# Antibody variants against a Flavobacteriaceae sorting-domain protein

The target was a secretion system C-terminal sorting domain-containing protein from unclassified Flavobacteriaceae.

Target sequence: MSCLGLAAQQEAVESFNKNSEEKLAFQLYPNPMTGNTLNIVSDHTGLMSVLVVNILGEVVYETTTYEHFITPNNLKAGIYIVKIMRGGRQGLGRLVVP

Starting antibody Fv, numbered sequentially along each chain: VH: QVQLVQSGAEVKKPGASVKVSCKASGYTFTNGAINWMRQAPGQGLEWMGWIIVFDRLTTYADKFQGRVTFTLDTSISTAYMELSRLRSDDTAVYYCARYSEDDNDKWKSYWGQGTLVTVSS VL: DVVMTQSPLSLPVTLGQPASISCRSSQSLLDEAGPTELHWYLQKPGQSPQLLIYLVSNRASGVPDRFSGSGSGTDFTLKISRVEAEDVGVYYCMQNLNMRITFGQGTKLEIK

Predicted structure:
């Protein structure tokens, strides 16, 4: 039986990714983000667009890069949604900043 | 100054649909989310979901999944909530709302004035 | 869903006296990786709701310092140190543990 807290959050993110026509599998680490660098490892390569959105729905970071990481400096402590687009695919992940 | 102005009251029959508009002004519409809530007469607040305007990322509350749709027309800074297959317990005041930080990093909420939707046979 | 339970549901208070409203969640709102998303709203008579307290204890923009919030885990409290006439209305707690928002039933504060 899944816990309604963490399991429900994970299911919501997974459900959105399943509803995309082109889904990108990826991992974010470290999560929680303990430094200024967030690694983004996916099953595709090429130019990556990254959007970071806070719990108020505001865009707090946006970049386009060929790297496998981003450096979103000065993020406040909180929960964020990270949207990744790469190779015509997209995915969402939950990022925690302590 | 930030303002959310909603469409006027509606009377609907069971089985119909309603589309409530929420026109935003006083800020960059594509920066932030629009939340939708409702409040049945004499009852508490109920969250229906939200949409992030920038990329139209949408989350619906489980209770409304399959009956509610959030859309946007960014050319006129307007968000829409459409609720289908109406029934009498959908009678409520419907609100749009957004949140932001002020100049001192304090949170502030902005709510539309509310739209009464009455569902009666 | 996380169920939020408020008490009391009706709160008559004499002007100038303190008031306290309790909110309890059906599961812990602790998130060891982030802040606790427990918020309070006030809906004054005839008005739309407005954010009062966010992240347990922070006053929203323009909220007087007679309002304070506290708590952790499953138990949260909103306090008004000295009730004024403009404090009349319905108070709601709200949680957003999993990006799925739920509200308490509301506490109606009235001057007796």
């Amino acid at each position: 039986m899944s816990c309604l807290g963490l399991a429900a959050q994970q299911e919501a993110v997974e459900s959105f990714n399943k509803n995309s026509e082109e889904k990108l599998a990826f991992q974010l680490y470290p999560n929680p983000m303990t430094g200024n660098t967030l690694n983004i490892v996916s099953d595709h390569t090429g130019l990556m667009s990254v959007l970071v959105v806070n719990i108020l729905g505001e865009v707090v970071y946006e970049t386009t890069t060929y790297e496998h990481f981003i450096t979103p400096n000065n993020l406040k402590a909180g929960i964020y949604i990270v949207k990744i687009m790469r190779g015509g695919r997209q995915g969402l992940g939950r990022l925690v900043v302590p | 100054q930030v303002q959310l102005v909603q469409s006027g009251a509606e009377v609907k029959k069971p089985g119909a649909s309603v589309k409530v508009s929420c026109k935003a002004s006083g800020y960059t519409f594509t920066n932030g989310a629009i939340n939708w809530m409702r409040q049945a007469p004499g009852q508490g607040l109920e969250w229906m979901g939200w949409i992030i305007v920038f990329d139209r990322l949408t989350t619906y509350a489980d209770k409304f999944q399959g009956r509610v749709t959030f859309t946007l027309d960014t050319s006129i800074s307007t968000a829409y909530m459409e609720l289908s297959r109406l029934r009498s317990d959908d009678t409520a005041v419907y609100y749009c709302a957004r949140y932001s930080e002020d100049d001192n990093d304090k949170w502030k909420s902005y709510w539309g004035q509310g739209t009464l939707v009455t569902v009666s046979s | 869903d996380v169920v939020m339970t408020q008490s009391p549901l009706s709160l008559p208070v004499t002007l100038g006296q303190p008031a306290s409203i309790s909110c309890r969640s059906s599961q812990s709102l602790l998130d060891e990786a982030g802040p606790t998303e427990l918020h309070w709203y006030l809906q004054k008579p005839g008005q739309s709701p407005q954010l009062l307290i966010y992240l347990v204890s922070n006053r929203a923009s323009g909220v007087p310092d007679r309002f304070s919030g506290s708590g952790s885990g499953t138990d949260f409290t909103l306090k008004i140190s000295r009730v004024e006439a403009e404090d009349v209305g319905v108070y709601y707690c709200m949680q957003n543990l999993n990006m799925r928002i739920t509200f308490g039933q509301g506490t109606k504060l009235e001057i007796k």

All structures and binding outcomes here were predicted by computation, not measured.

## Light-chain M99L

Light-chain Met99, in CDR-L3, had no steady target contact. The predicted binding call for M99L was no change, and methionine stayed. The variant could not be placed reliably on the target, leaving leucine's contacts unknown.

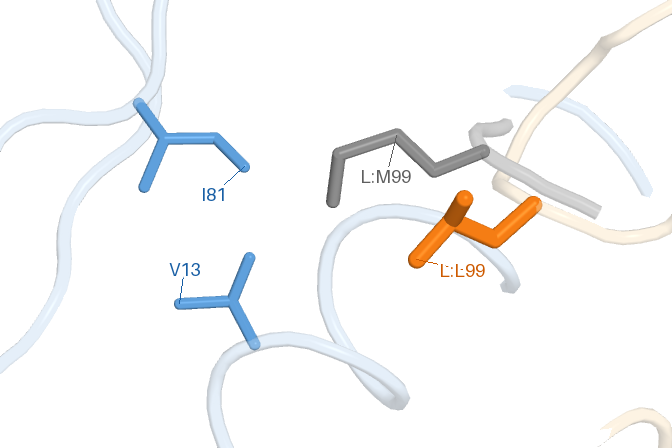
Light-chain M99L overlaid on the earlier pose, with the old side chain gray, the new one orange, and target Val13 and Ile81 blue. Only one of the repeated predictions is pictured each time, with dashes for its possible hydrogen bonds; the text goes by what most predictions agree on, which may be fewer bonds.

## Light-chain N98F

Neighboring light-chain Asn98 grazed target Ala8. For N98F, the computed binding verdict was neutral, and asparagine stayed. The pose shifted, bringing light-chain Met99 against target Phe16, but the new ring found no lasting partner.

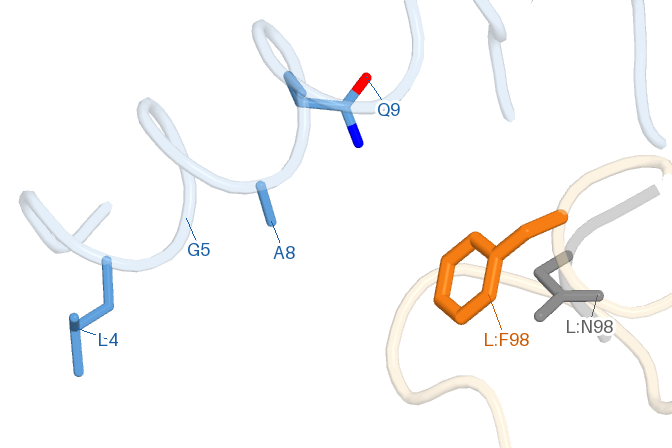
Light-chain N98F with target Leu4, Gly5, Ala8 and Gln9.

## Heavy-chain Y99L

Heavy-chain Tyr99, in CDR-H3, lightly touched target Leu56 and Glu58. With Y99L, predicted engagement faded, and the mutation was dropped. No reliable pose emerged to explain why.

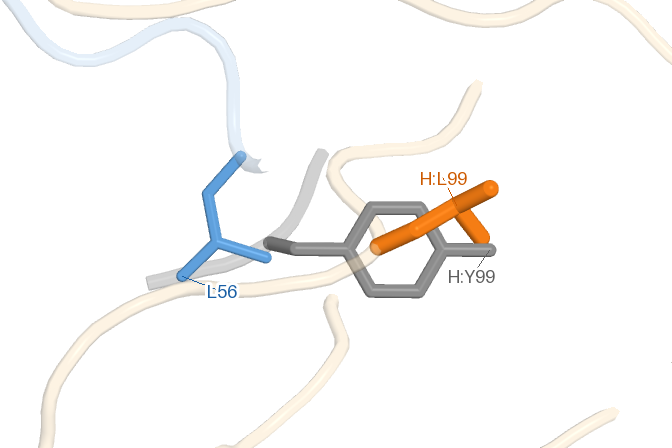
Heavy-chain Y99L overlaid on the earlier pose, beside target Leu56.

## Heavy-chain S100N

Heavy-chain Ser100 also brushed target Leu56 and Glu58. The modelled binding call for S100N was no change, so serine remained. The position of the larger amide was uncertain.

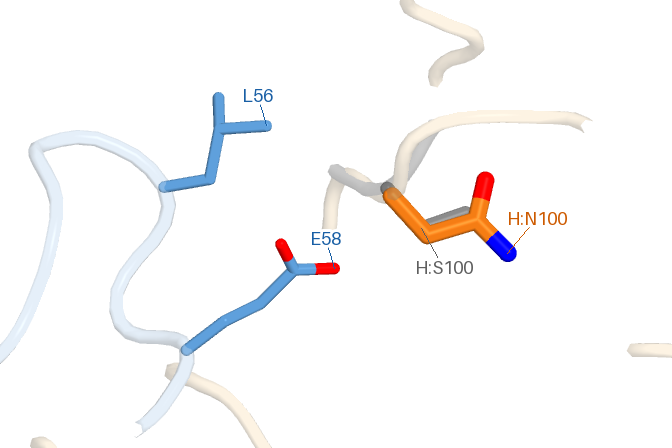
Heavy-chain S100N overlaid on the earlier pose, with target Leu56 and Glu58.

## Heavy-chain L57K

Heavy-chain Leu57, in CDR-H2, rested against target Phe16 and Leu92. The predicted verdict on L57K was neutral, and leucine stayed. The pose moved and lysine made no consistent contact, suggesting that those hydrophobic contacts were dispensable.

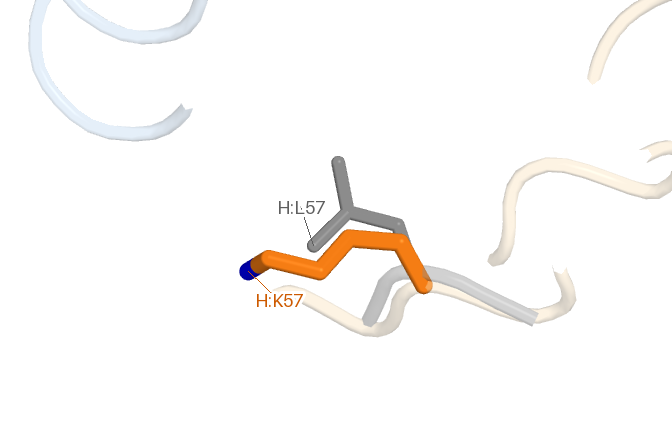
Heavy-chain L57K, with the old binder overlaid on the new pose and no target residue near enough to draw.

## Heavy-chain A33L

Heavy-chain Ala33, in CDR-H1, just reached target Leu56 and Gly57. The A33L variant's computed engagement weakened, so alanine remained. Leucine may have been too bulky beside this target loop, though no dependable pose supported that inference.

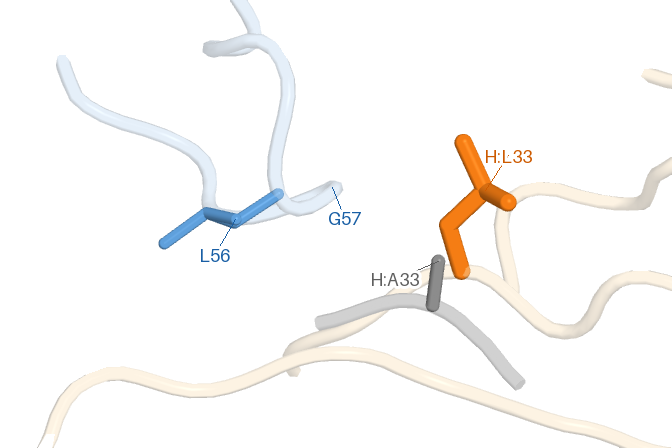
Heavy-chain A33L with target Leu56 and Gly57.

## Heavy-chain Y99F

Y99F removed the hydroxyl from heavy-chain Tyr99, which skimmed target Leu56 and Glu58. The predicted binding call was a gain, making this the best design so far.

Phenylalanine grazed only target Leu56, but the pose shifted. Heavy-chain Phe54 met target Glu62, heavy-chain Asp55 met target Leu51, and light-chain Asn96 met target Ile55. Heavy-chain Asn31 and Gly32 lost their hydrogen bonds to the target backbone. The benefit may have come from this repacking or from shedding a poorly satisfied hydroxyl.

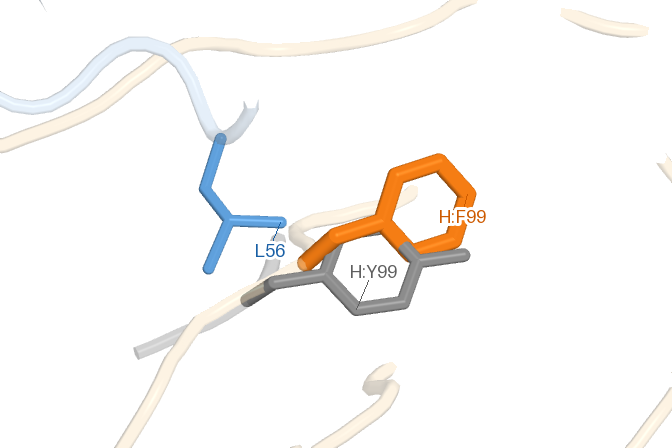
Heavy-chain Y99F beside target Leu56.

## Heavy-chain D55L

Heavy-chain Asp55, in CDR-H2, touched target Leu51 and formed a salt bridge with target Lys83. For D55L, the computed verdict was favorable, and it joined Y99F in the best design so far.

Leucine lay against target Val53 and Lys83. Lysine's long stem is nonpolar, so this strand surface probably suited a hydrocarbon better than a carboxylate, which is costly to strip of water. The pose also shifted, restoring the heavy-chain Asn31 and Gly32 hydrogen bonds and pairing light-chain Glu32 with target Arg94, while heavy-chain Phe54 left target Glu62.

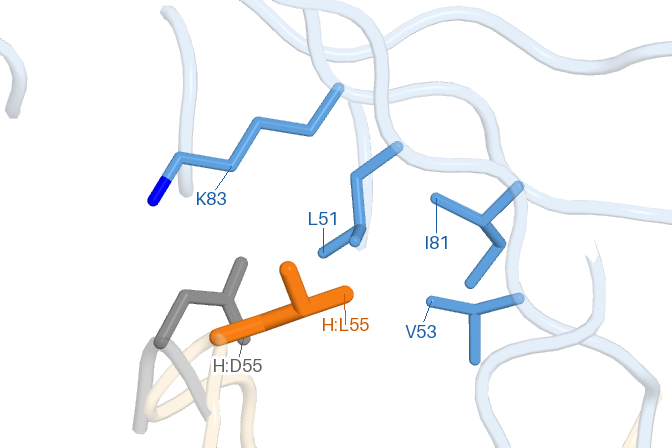
Heavy-chain D55L with target Leu51, Val53, Ile81 and Lys83, the old binder overlaid on the new pose.

## Light-chain M99V

By now, light-chain Met99 nestled against target Ile55 and Ile81. With M99V, modelled engagement faded, so methionine stayed. Valine only brushed target Ala8 and Gln9, although light-chain Asn98 gained contact with that glutamine. The short, branched side chain apparently could not reach the isoleucines.

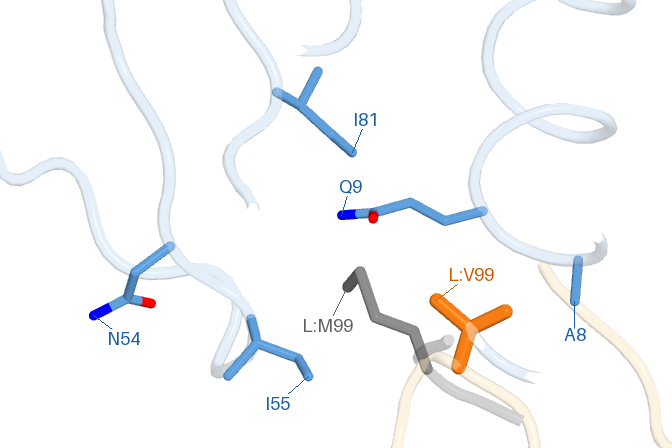
Light-chain M99V with target Ala8, Gln9, Asn54, Ile55 and Ile81.

## Light-chain M99D

M99D put a charge where light-chain Met99 met target Ile55 and Ile81. The predicted binding call was a loss, and the variant was set aside.

In a shifted pose, aspartate touched target Ala8 and approached target Glu11, probably adding repulsion to the loss of hydrophobic packing. Light-chain Glu32 and Ala33 lost contacts with target Arg94, Val96 and Gly78, though heavy-chain Trp107 gained target Ile55.

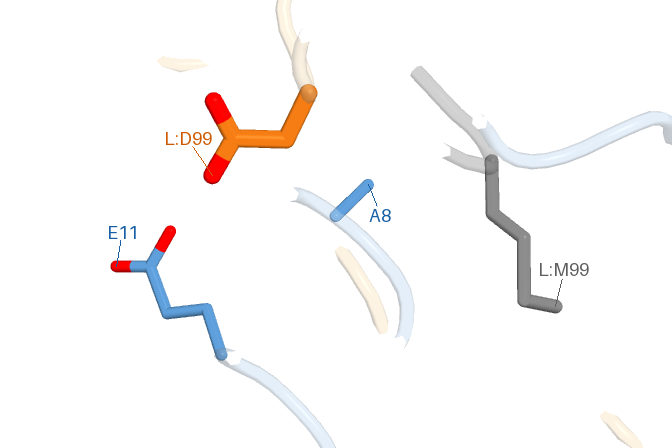
Light-chain M99D with target Ala8 and Glu11, the old binder overlaid on the new pose.

## Light-chain P35I

Light-chain Pro35, in CDR-L1, scarcely reached target Ala77. The computed verdict on P35I was favorable, and it was carried forward. Isoleucine packed against that alanine, while light-chain Asn98 gained contact with target Ala7 and a backbone hydrogen bond with target Gln9. Longer nonpolar reach, or a backbone freed from proline's ring, may have helped.

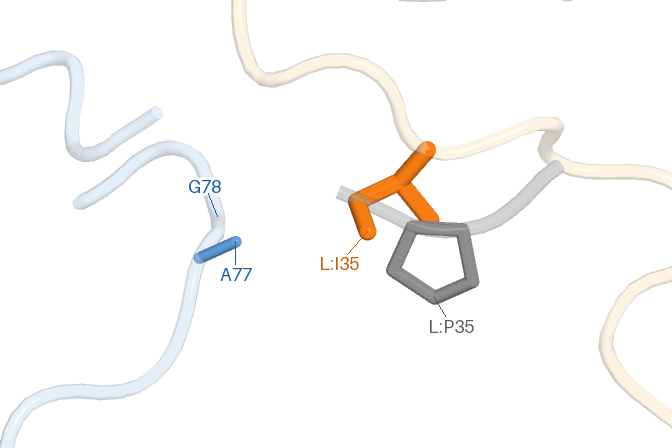
Light-chain P35I with target Ala77 and Gly78.

## Heavy-chain D105G

Heavy-chain Asp105, in CDR-H3, lay against target Lys76 in a salt bridge. The D105G variant's predicted engagement held steady, and aspartate was retained. Glycine hardly touched the lysine. The bridge may have added little because heavy-chain Glu101 could pair with the same charge.

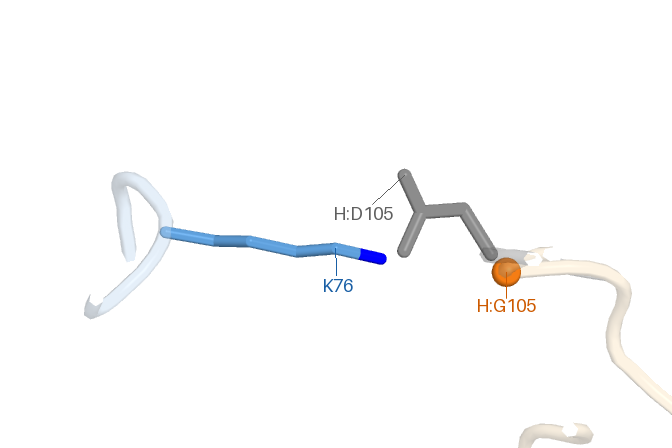
Heavy-chain D105G beside target Lys76.

## Heavy-chain F54V

Heavy-chain Phe54, in CDR-H2, leaned on target Leu51. The modelled binding call for F54V was a gain, and it entered the best design so far.

Valine made only glancing contacts with target Leu51, Val53, Val59 and Lys83. However, heavy-chain Ala33 gained a backbone hydrogen bond with target Leu56, and heavy-chain Trp50 settled against target Ile55. Removing the ring plausibly let its neighbors fit more closely.

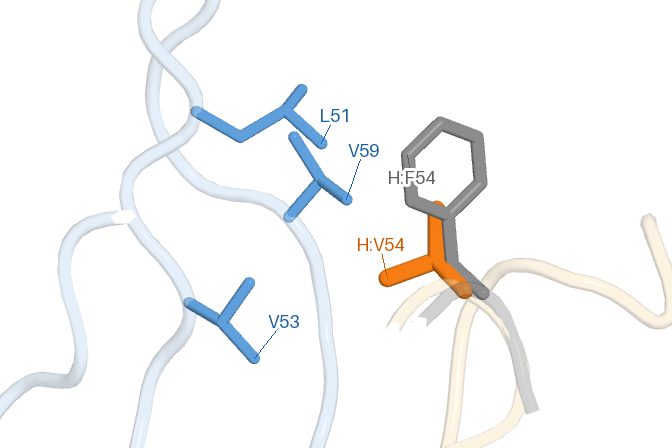
Heavy-chain F54V with target Leu51, Val53 and Val59.

## Heavy-chain G32R

Heavy-chain Gly32, in CDR-H1, shared a backbone hydrogen bond with target Gly57. For G32R, the predicted verdict was strongly unfavorable, and glycine stayed.

Arginine formed a salt bridge with target Glu58, but the surrounding hydrogen bonds rearranged. Heavy-chain Ala33 switched from target Leu56 to Gly57. Heavy-chain Asn31 left target Glu58 and bonded to target Val59 through its backbone instead of its side chain. Disturbing this network probably cost more than the charge pair returned.

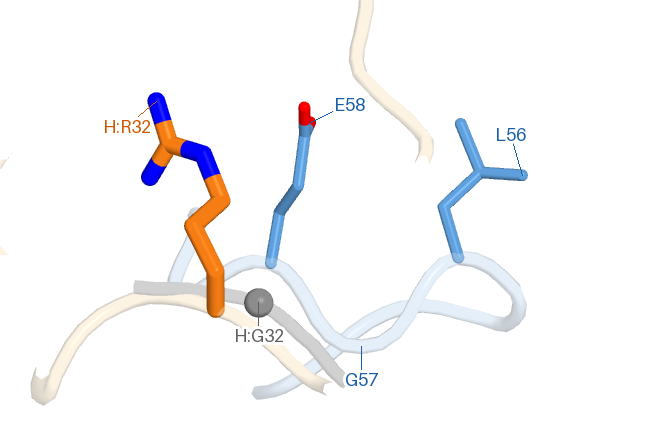
Heavy-chain G32R with target Leu56, Gly57 and Glu58.

## Heavy-chain G32K

G32K replaced the same heavy-chain glycine, the partner of target Gly57, with lysine. Computed engagement faded, and the mutation was dropped. Lysine reproduced arginine's salt bridge and rearranged hydrogen bonds, suggesting that glycine's small size or backbone freedom mattered more than complementary charge.

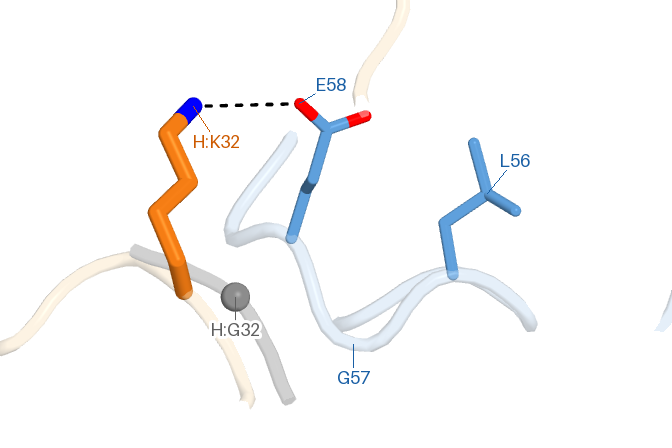
Heavy-chain G32K with target Leu56, Gly57 and Glu58.

## Heavy-chain F99H

Heavy-chain Phe99 lightly touched target Leu56. The predicted binding call for F99H was no change, so phenylalanine stayed. Histidine grazed target Leu56 and Glu58, while heavy-chain Trp107 replaced heavy-chain Trp50 against target Ile55, perhaps an even trade.

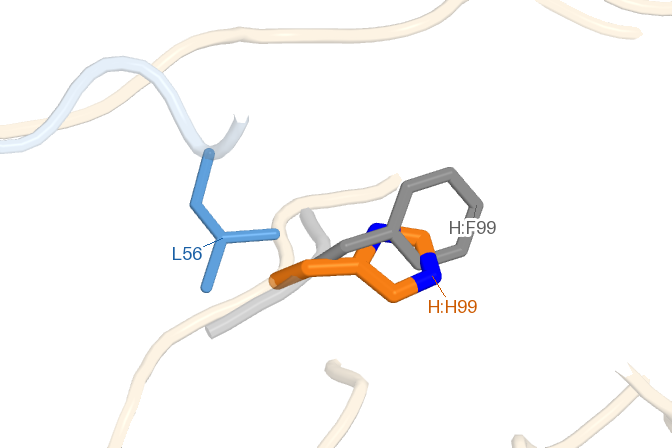
Heavy-chain F99H beside target Leu56.

## Heavy-chain L57V

Heavy-chain Leu57 now contacted target Ala12 and Leu92. The computed verdict on L57V was neutral, and leucine remained. Valine met target Ala12 and Phe16. Other gains included a salt bridge from light-chain Arg100 to target Glu11, but heavy-chain Trp50 lost target Ile55. As with lysine, the position seemed tolerant.

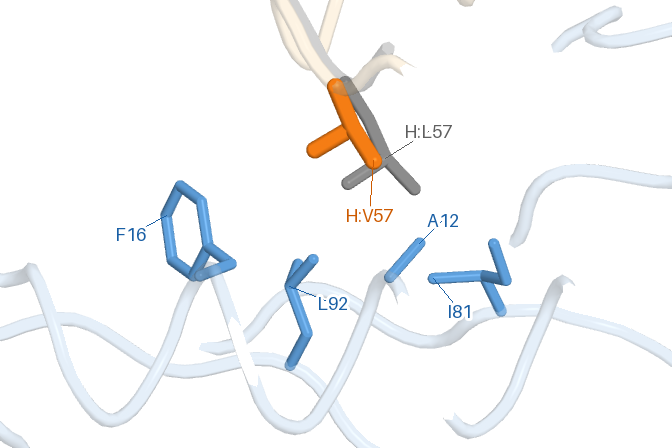
Heavy-chain L57V with target Ala12, Phe16, Ile81 and Leu92.

## Heavy-chain F99L

F99L removed the heavy-chain ring that brushed target Leu56. Predicted engagement remained steady, and phenylalanine was kept.

Leucine contacted target Met1, Ser2, Cys3 and Leu56, perhaps offset by heavy-chain Glu101 approaching the like-charged target Glu58. Leucine had ranked below tyrosine in the starting design, so its effect apparently depended on the surrounding mutations.

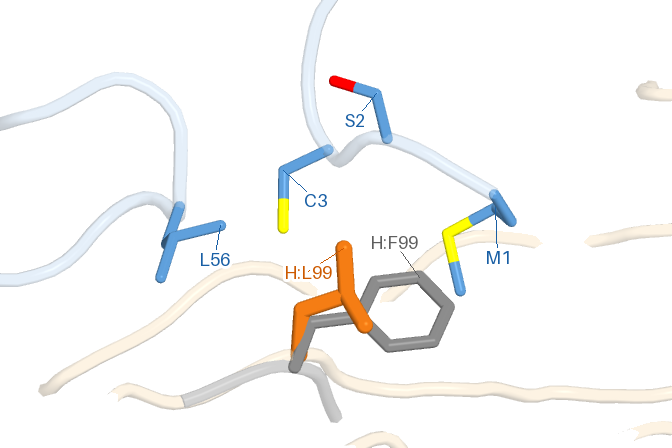
Heavy-chain F99L with target Met1, Ser2, Cys3 and Leu56.

## What this target wants from a binder

The best design overall combined heavy-chain F54V/D55L/Y99F with light-chain P35I. Its predicted binding was far better than the start's, and its interface was modelled with confidence.

Final sequence: VH: QVQLVQSGAEVKKPGASVKVSCKASGYTFTNGAINWMRQAPGQGLEWMGWIIVVLRLTTYADKFQGRVTFTLDTSISTAYMELSRLRSDDTAVYYCARFSEDDNDKWKSYWGQGTLVTVSS VL: DVVMTQSPLSLPVTLGQPASISCRSSQSLLDEAGITELHWYLQKPGQSPQLLIYLVSNRASGVPDRFSGSGSGTDFTLKISRVEAEDVGVYYCMQNLNMRITFGQGTKLEIK

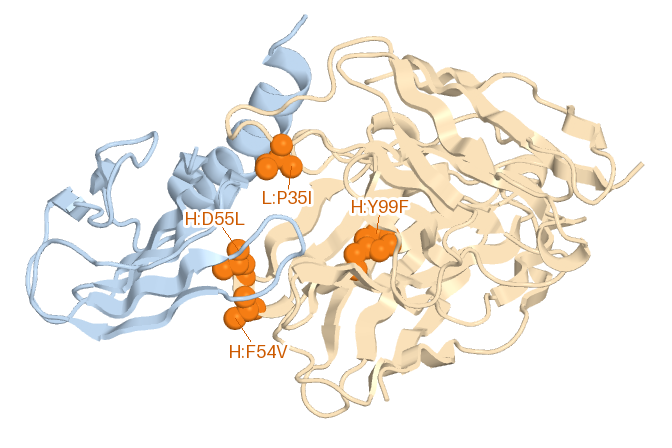
The final complex, with the target pale blue, the binder pale orange and the mutated side chains as orange spheres.

The predictions favored a close fit around the target loop from Ile55 to Val59. Heavy-chain Asn31, Gly32 and Ala33 hydrogen-bonded to its backbone, heavy-chain Trp50, Ile52 and Trp107 packed around it, and heavy-chain Arg98, Ser100 and Glu101 engaged its Glu58. Salt bridges also reached target Lys76 and Arg94, though the one from heavy-chain Asp105 appeared dispensable.

Around that loop, the predictions favored nonpolar side chains of suitable size: heavy-chain Leu55 against target Val53, Ile81 and Lys83, a compact heavy-chain Val54, light-chain Ile35 against target Ala77, and a long light-chain Met99 reaching target Ile55 and Ile81. Heavy-chain position 99 preferred phenylalanine to tyrosine and later accepted histidine or leucine, while heavy-chain position 57 tolerated both replacements tried.

The predictions disfavored bulk at heavy-chain positions 32 and 33 and short or acidic residues at light-chain position 99. They also argued against adding a salt bridge at the expense of the existing hydrogen bonds to the target loop.